An arginine on a helix of Cro repressor stood out at this binding site, with aromatic, aliphatic and acidic side chains of a 76-residue minibinder gathered around it.

Target sequence: MNLIKEAVLLAGGTSKAAKACGVSPRAVNKWVRNGRLPRTEHSGETNHAQRLSEASGGSFSAAELLRLLKASVHGEEVTRLGTDGSALNVPVQASSVEVAP

Starting binder: SQAAIMRYLLRLHDIALPFYFLVIGEEEEEEEEEEEEERRRQQQGQSPLQQLLEDMLQRIIDILDDLIYRMIKANQ

A model of the two together, with the target as the first chain:
């Protein structure tokens, strides 16, 4: 799983992420496939990272997403988002909490 | 377990995307101008069958996204 997929899921999925960013679901699917945002984000013409952060309810910041994406390009194994570093690693309310007595 | 279900759903999502791009006829491009591609597709149009398949696959992706999202929220 890549950082873009994590960010999109935290934002509520492809369709919600697309609506938040003002793009088509196809564009978001391309971001997820490529594991990166379009060049307009890096040139500063768009703010998709900020929109994804807002849609996620602040589960990650735009700066964190962009920083981790840059780290990924430098060959680091970066697969997690969030201030705790595990937003999609199923929150550890004891994984058996839904098991009845 | 819930963690195993989440991992399985994420794997299904990883499989669905390649199918999505296969169906819409897009090839992997390293130097793409996504805005230009969108305009080109709008100008060319798509066959009714291709649009139906794209819509179906997008709905499958949306269902997977929603299930994964709900599991994330339930664990917060």

That arginine was R26, and together with target N29, K30, V32 and R33 it met the binder's first helix. The binder's third helix ran past target L9, T14 and S15, and a glutamate-rich loop joined its first and second helices. Every structure here, like every gain, loss or tie, came from calculation and was not measured.

The first design, D65E, gave a predicted gain and was carried forward. On the binder's third helix, D65 had rested against target L9 and G13 and hydrogen bonded to both the backbone and side chain of T14. Glutamate kept all of this and also packed against T14, so its extra methylene probably improved the fit without sacrificing the polar contacts.

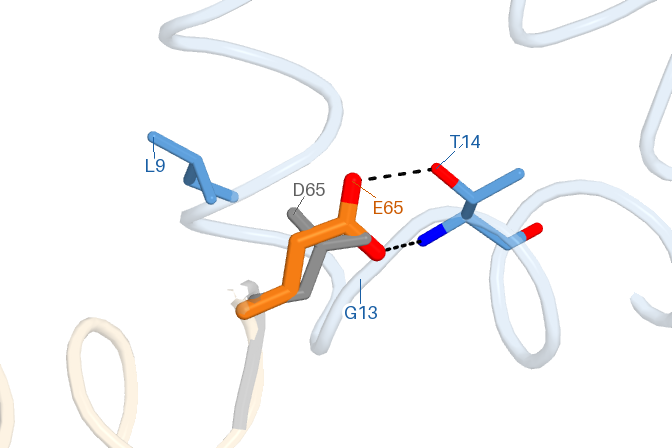
D65E, with the old side chain in gray, the new one in orange, and target L9, G13 and T14 in blue. These views use one predicted model apiece and draw its polar contacts as dashes; some don't hold up in repeat predictions, and the text doesn't count them.

E33D+D62G made no real difference to the prediction and was dropped. Either acid at binder loop position 33 only grazed target T40. Glycine at 62 removed a third-helix hydrogen bond to target S15, which suggests that bond was dispensable in this combination.

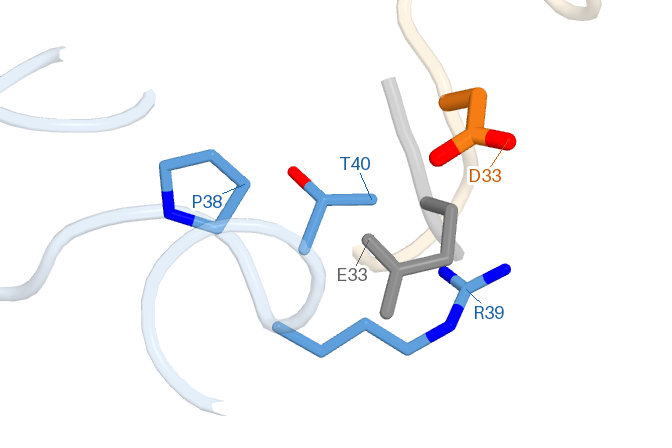
E33D near target P38, R39 and T40.

The calculation favored E33T+Q44G, which became the best design so far. Neither loop residue made a firm contact, but T33 now brushed target G22, V23 and S24, and the binder shifted. Binder E30 gained a backbone hydrogen bond to target W31 and a salt bridge to R36, while binder E31 traded its R36 bridge for a hydrogen bond to target T40. Binder E37 lost its bridge to target K30, and binder R41 no longer crowded the like charge of target R26. The benefit plausibly came from this repositioning.

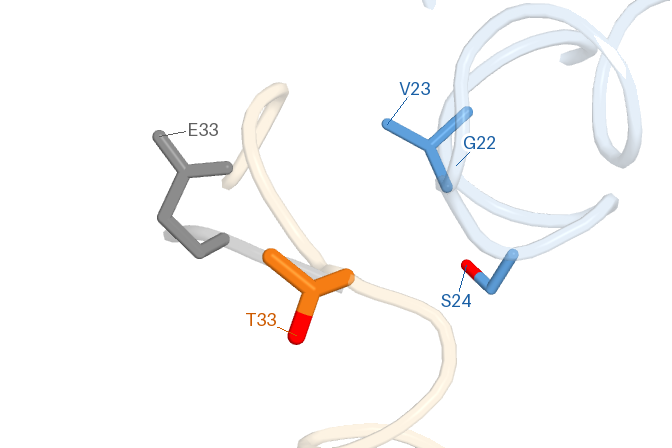
E33T beside target G22, V23 and S24, with the old binder overlaid on the new pose.

F21D+I24E+E65S brought a large predicted loss. On the first helix, F21 had lain against target N29, K30 and R33, and I24 against target R26, while E65 had held the patch around target T14. The mutant could not be placed reliably on the target, so there were no new contacts to interpret and no way to divide the blame.

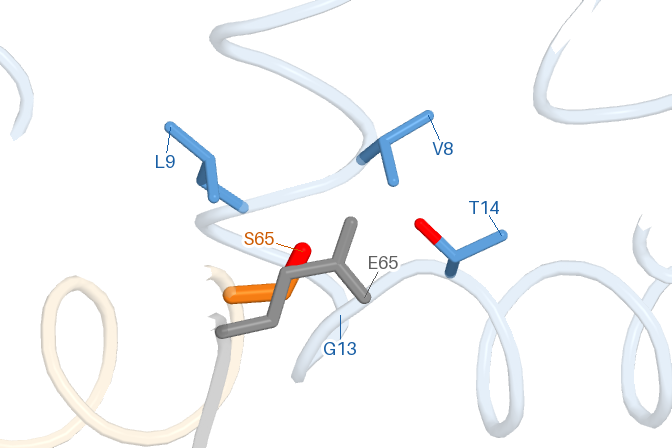
E65S with target V8, L9, G13 and T14.

With Y8F+E29P, the prediction stayed about level, and neither mutation was kept. Position 8 on the first helix had no lasting contact either way. In the loop, proline gave up E29's backbone hydrogen bond to target K30 and merely skimmed A27, apparently at little net cost.

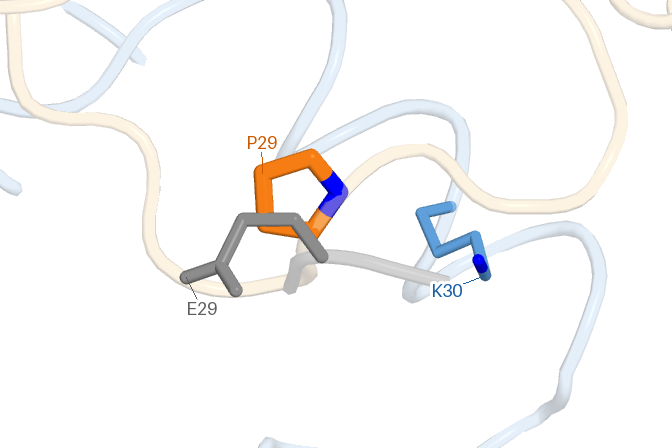
E29P next to target K30.

E34A+I63T was essentially neutral in the calculation and was set aside. On the second helix, alanine lost E34's salt bridge to target K19 and its packing against G22 and V23. The main-chain hydrogen bond to target G22, which needs no particular side chain, survived and may have been the part that mattered. Binder position 63 stayed out of the interface.

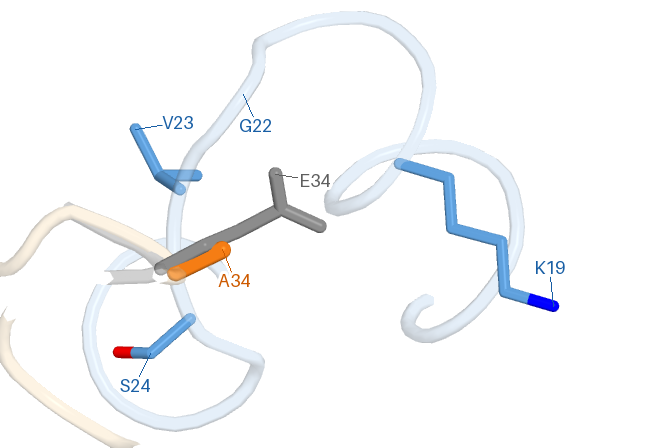
E34A with target K19, G22, V23 and S24.

M6L+D14E+E29D came out roughly tied with the best design so far and did not replace it. The first helix lost M6's faint contact with target L88 and N89 and D14's salt bridge to target K5, and binder D29 only grazed target K30. Binder L10 and Y69 also lost contacts, while D62 gained a hydrogen bond to the backbone of target S15. The contacts did not explain why so much could go unpenalized.

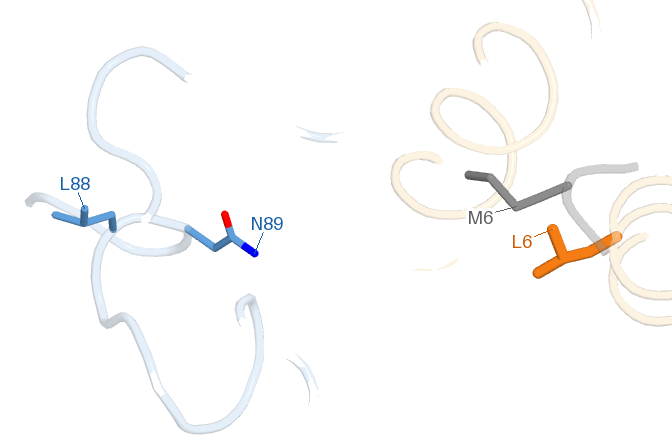
M6L near target L88 and N89.

L10K+E54L was strongly disfavored by the calculation. On the first helix, lysine exchanged packing against target M1 for K5 and L9 and added a salt bridge to target E6, though binder H13 lost a hydrogen bond to target K5. On the third helix, leucine removed E54's salt bridge to target R26. Taking a countercharge from that arginine was a plausible cause, but neither mutation was tested alone.

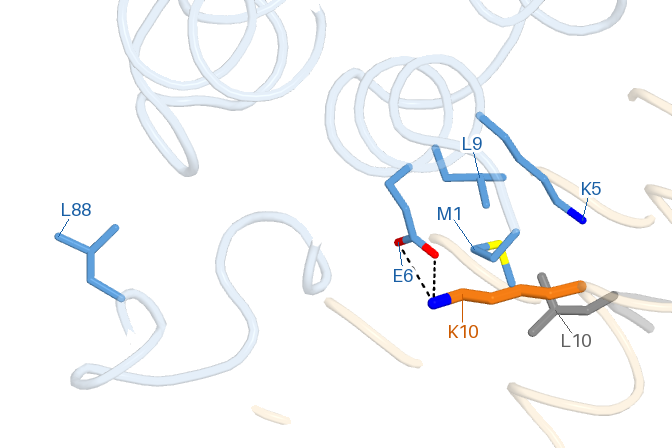
L10K among target M1, K5, E6, L9 and L88.

T33E, a reversion that left G44 in place, produced a predicted loss. Glutamate made no lasting contact where threonine had brushed target G22 through S24. The binder shifted again, losing the hydrogen bonds from H13 to target K5 and from E30 to target W31, along with E31's packing against target P38. This isolated position 33, where threonine seemed to help indirectly by influencing how the loop settled.

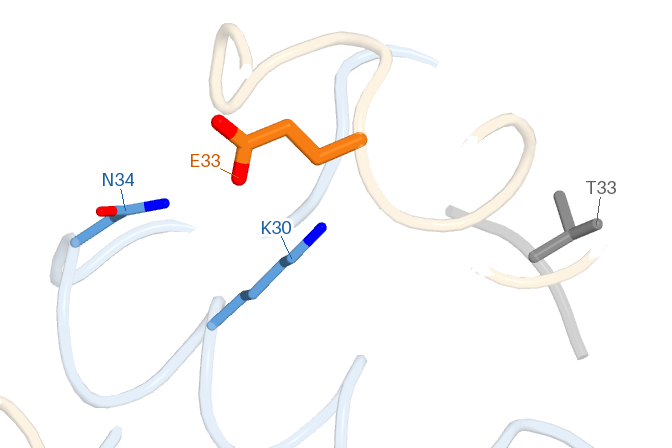
T33E with target K30 and N34, the old binder superimposed on the new pose.

A large predicted loss followed Y20T+E26Y+Y69S. Binder Y20 had lain against target R26 and N29, and binder Y69 against target G12. Their small replacements offered backbone hydrogen bonds instead, to target R26 and L9 respectively. In the loop, tyrosine at 26 lost the glutamate's slight contact with target K30 and R33, and binder R40 came off target R26. The new hydrogen bonds probably could not make up for the lost aromatic surface.

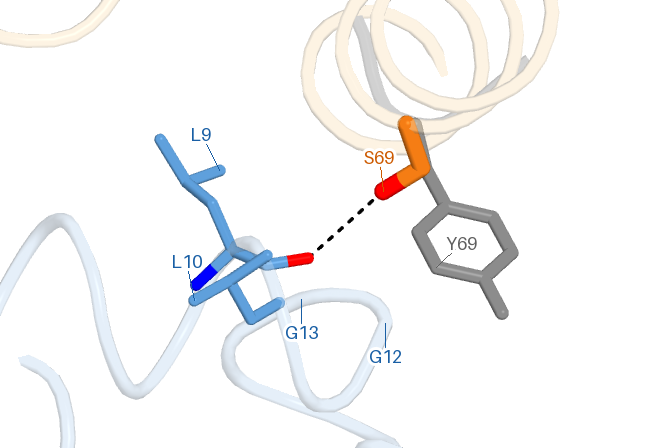
Y69S beside target L9, L10, G12 and G13.

The calculation heavily disfavored L17Q+Q46Y+E54R. On the first helix, L17 had touched target N29, V32 and R33, whereas glutamine kept V32 and hydrogen bonded to N29. Loop position 46 grazed target R26 before and after. Arginine at 54 lost the bridge to R26, and binder E34 lost its bridge to target K19. This again pointed to the acid at 54, without isolating it.

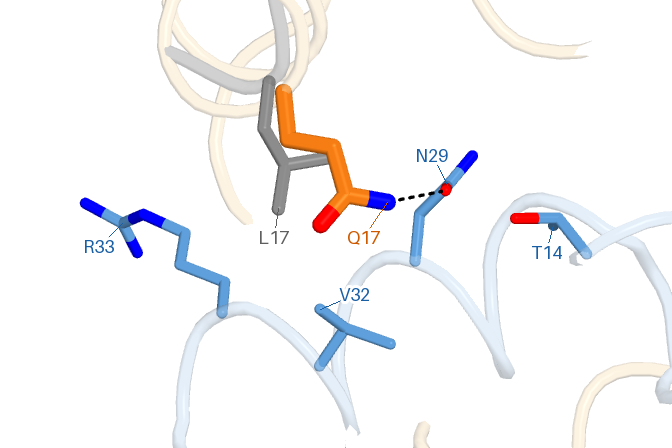
L17Q with target T14, N29, V32 and R33.

Q58N led to a predicted loss. This third-helix amide still hydrogen bonded to target N29 but, shorter by a methylene, no longer packed against target P25. Reach therefore seemed to matter as well as the functional group.

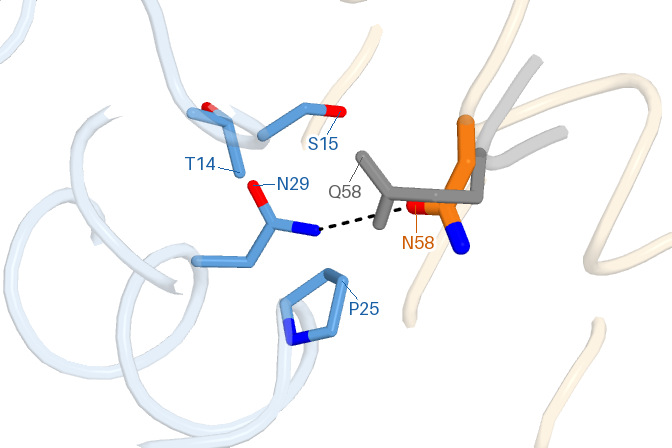
Q58N among target T14, S15, P25 and N29.

P18S+E29P+E34A yielded a predicted gain, and all three mutations were kept. Position 18 had no lasting target contact, but replacing a proline within a helix can relieve strain and restore a backbone hydrogen bond. Binder P29 and A34 shed the same contacts as before, while E26 gained a backbone hydrogen bond to target K30 and E28 a salt bridge to target R26. Since E29P and E34A had each appeared in a neutral pair, P18S was a likely contributor, though the combination may have been necessary.

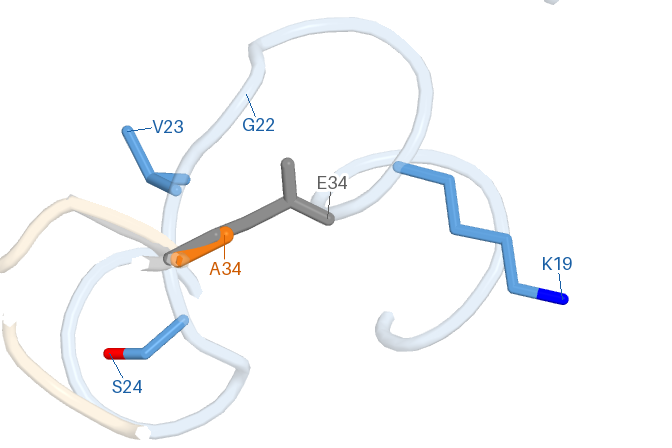
E34A alongside target K19 and G22 through S24.

For Y20N+E26I+E30M, the predicted loss was large. Asparagine at 20 only skimmed target N29, where the ring had covered both R26 and N29. Binder I26 and M30 kept their backbone hydrogen bonds, and methionine still packed against the target, but the salt bridges to target R33 and R36 disappeared. Lost aromatic packing, lost charge pairing or both could have been responsible.

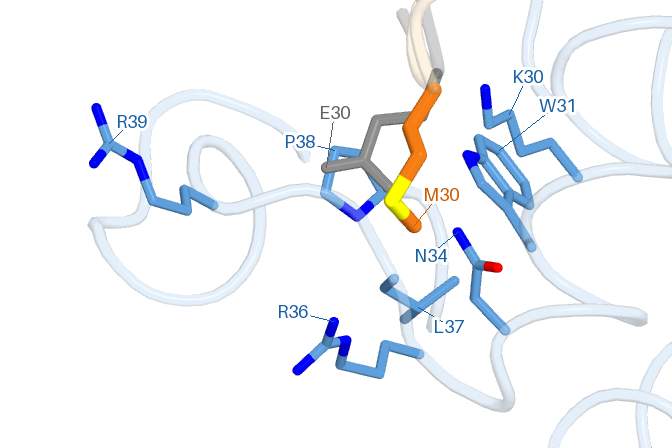
E30M with target K30, W31, N34, R36 and P38.

L17N+E31T was favored by the calculation and became the best design so far. Asparagine replaced leucine's packing against target N29 and V32 with a hydrogen bond to the N29 backbone. Threonine only brushed target P38 and T40, where E31 had packed against both and hydrogen bonded to T40. Binder E26 also lost its backbone bond to target K30. The short amide may have suited its position, but the contacts, mostly losses, did not clearly explain the gain.

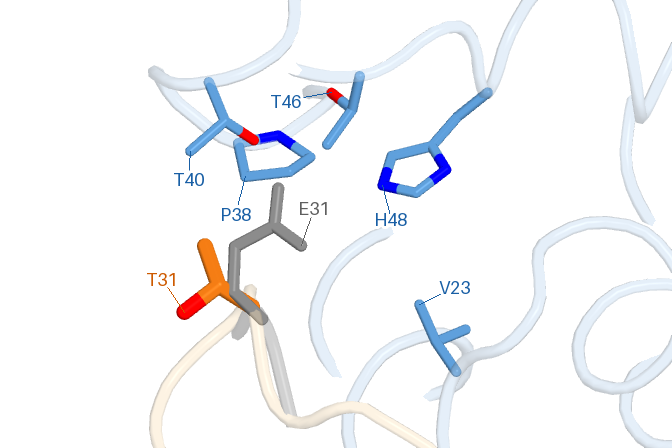
E31T near target V23, P38, T40, T46 and H48.

F21D on its own caused a large predicted loss. Aspartate formed a salt bridge with target K30 and still touched R33, but the ring's packing against target N29 and K30 was gone. Lysine and arginine have long hydrocarbon stems, and covering them here was apparently worth more than pairing a charge.

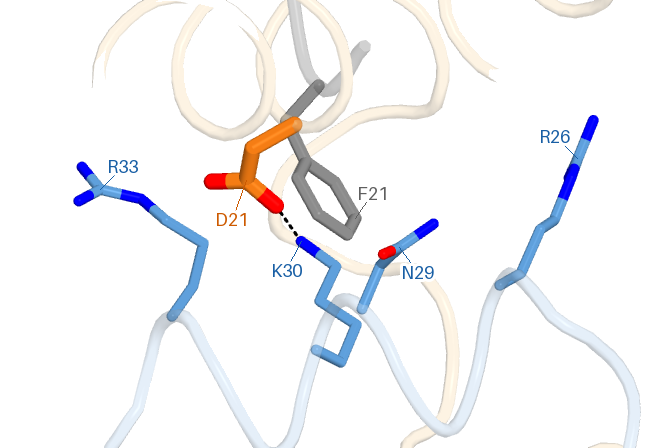
F21D facing target R26, N29, K30 and R33.

The best design overall carried L17N+P18S+E29P+E31T+E33T+E34A+Q44G+D65E. It showed a large predicted gain over the start and had a confidently modelled interface.

Final binder: SQAAIMRYLLRLHDIANSFYFLVIGEEEPETETAEEEERRRQQGGQSPLQQLLEDMLQRIIDILEDLIYRMIKANQ

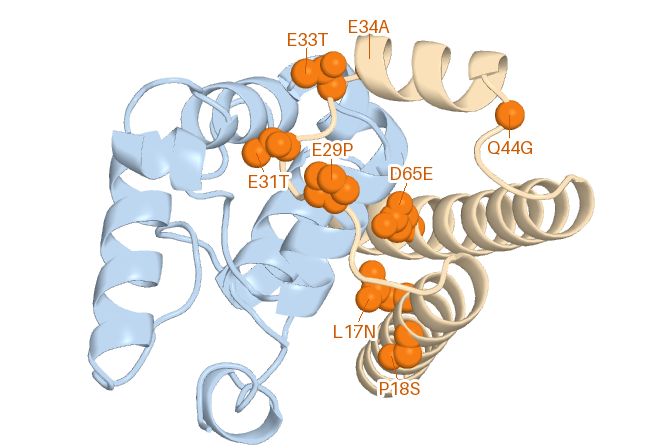
The final complex, with the target in pale blue, the binder in pale orange and side chains changed from the start as orange spheres.

The predictions favored a binder that covered the target's basic helix with aromatic rings and placed acids around it. The clearest case was binder F21 across target N29, K30 and R33. Binder Y20 and I24 against target R26, E54 paired with that arginine, and E30 paired with target R36 also looked worth keeping, although they were only mutated in combinations. On the binder's third helix, longer polar side chains were preferred: glutamine at 58 for target N29, and glutamate at 65 for target L9, G13 and T14.

The calculation also preferred threonine to glutamate at binder position 33, while asparagine at 17 and serine at 18 were favored as parts of combinations. The designs it disfavored most replaced the interface aromatics with small polar residues or removed the acid at 54. Even on this positively charged surface, the predictions argued against trading a well-packed ring for another salt bridge.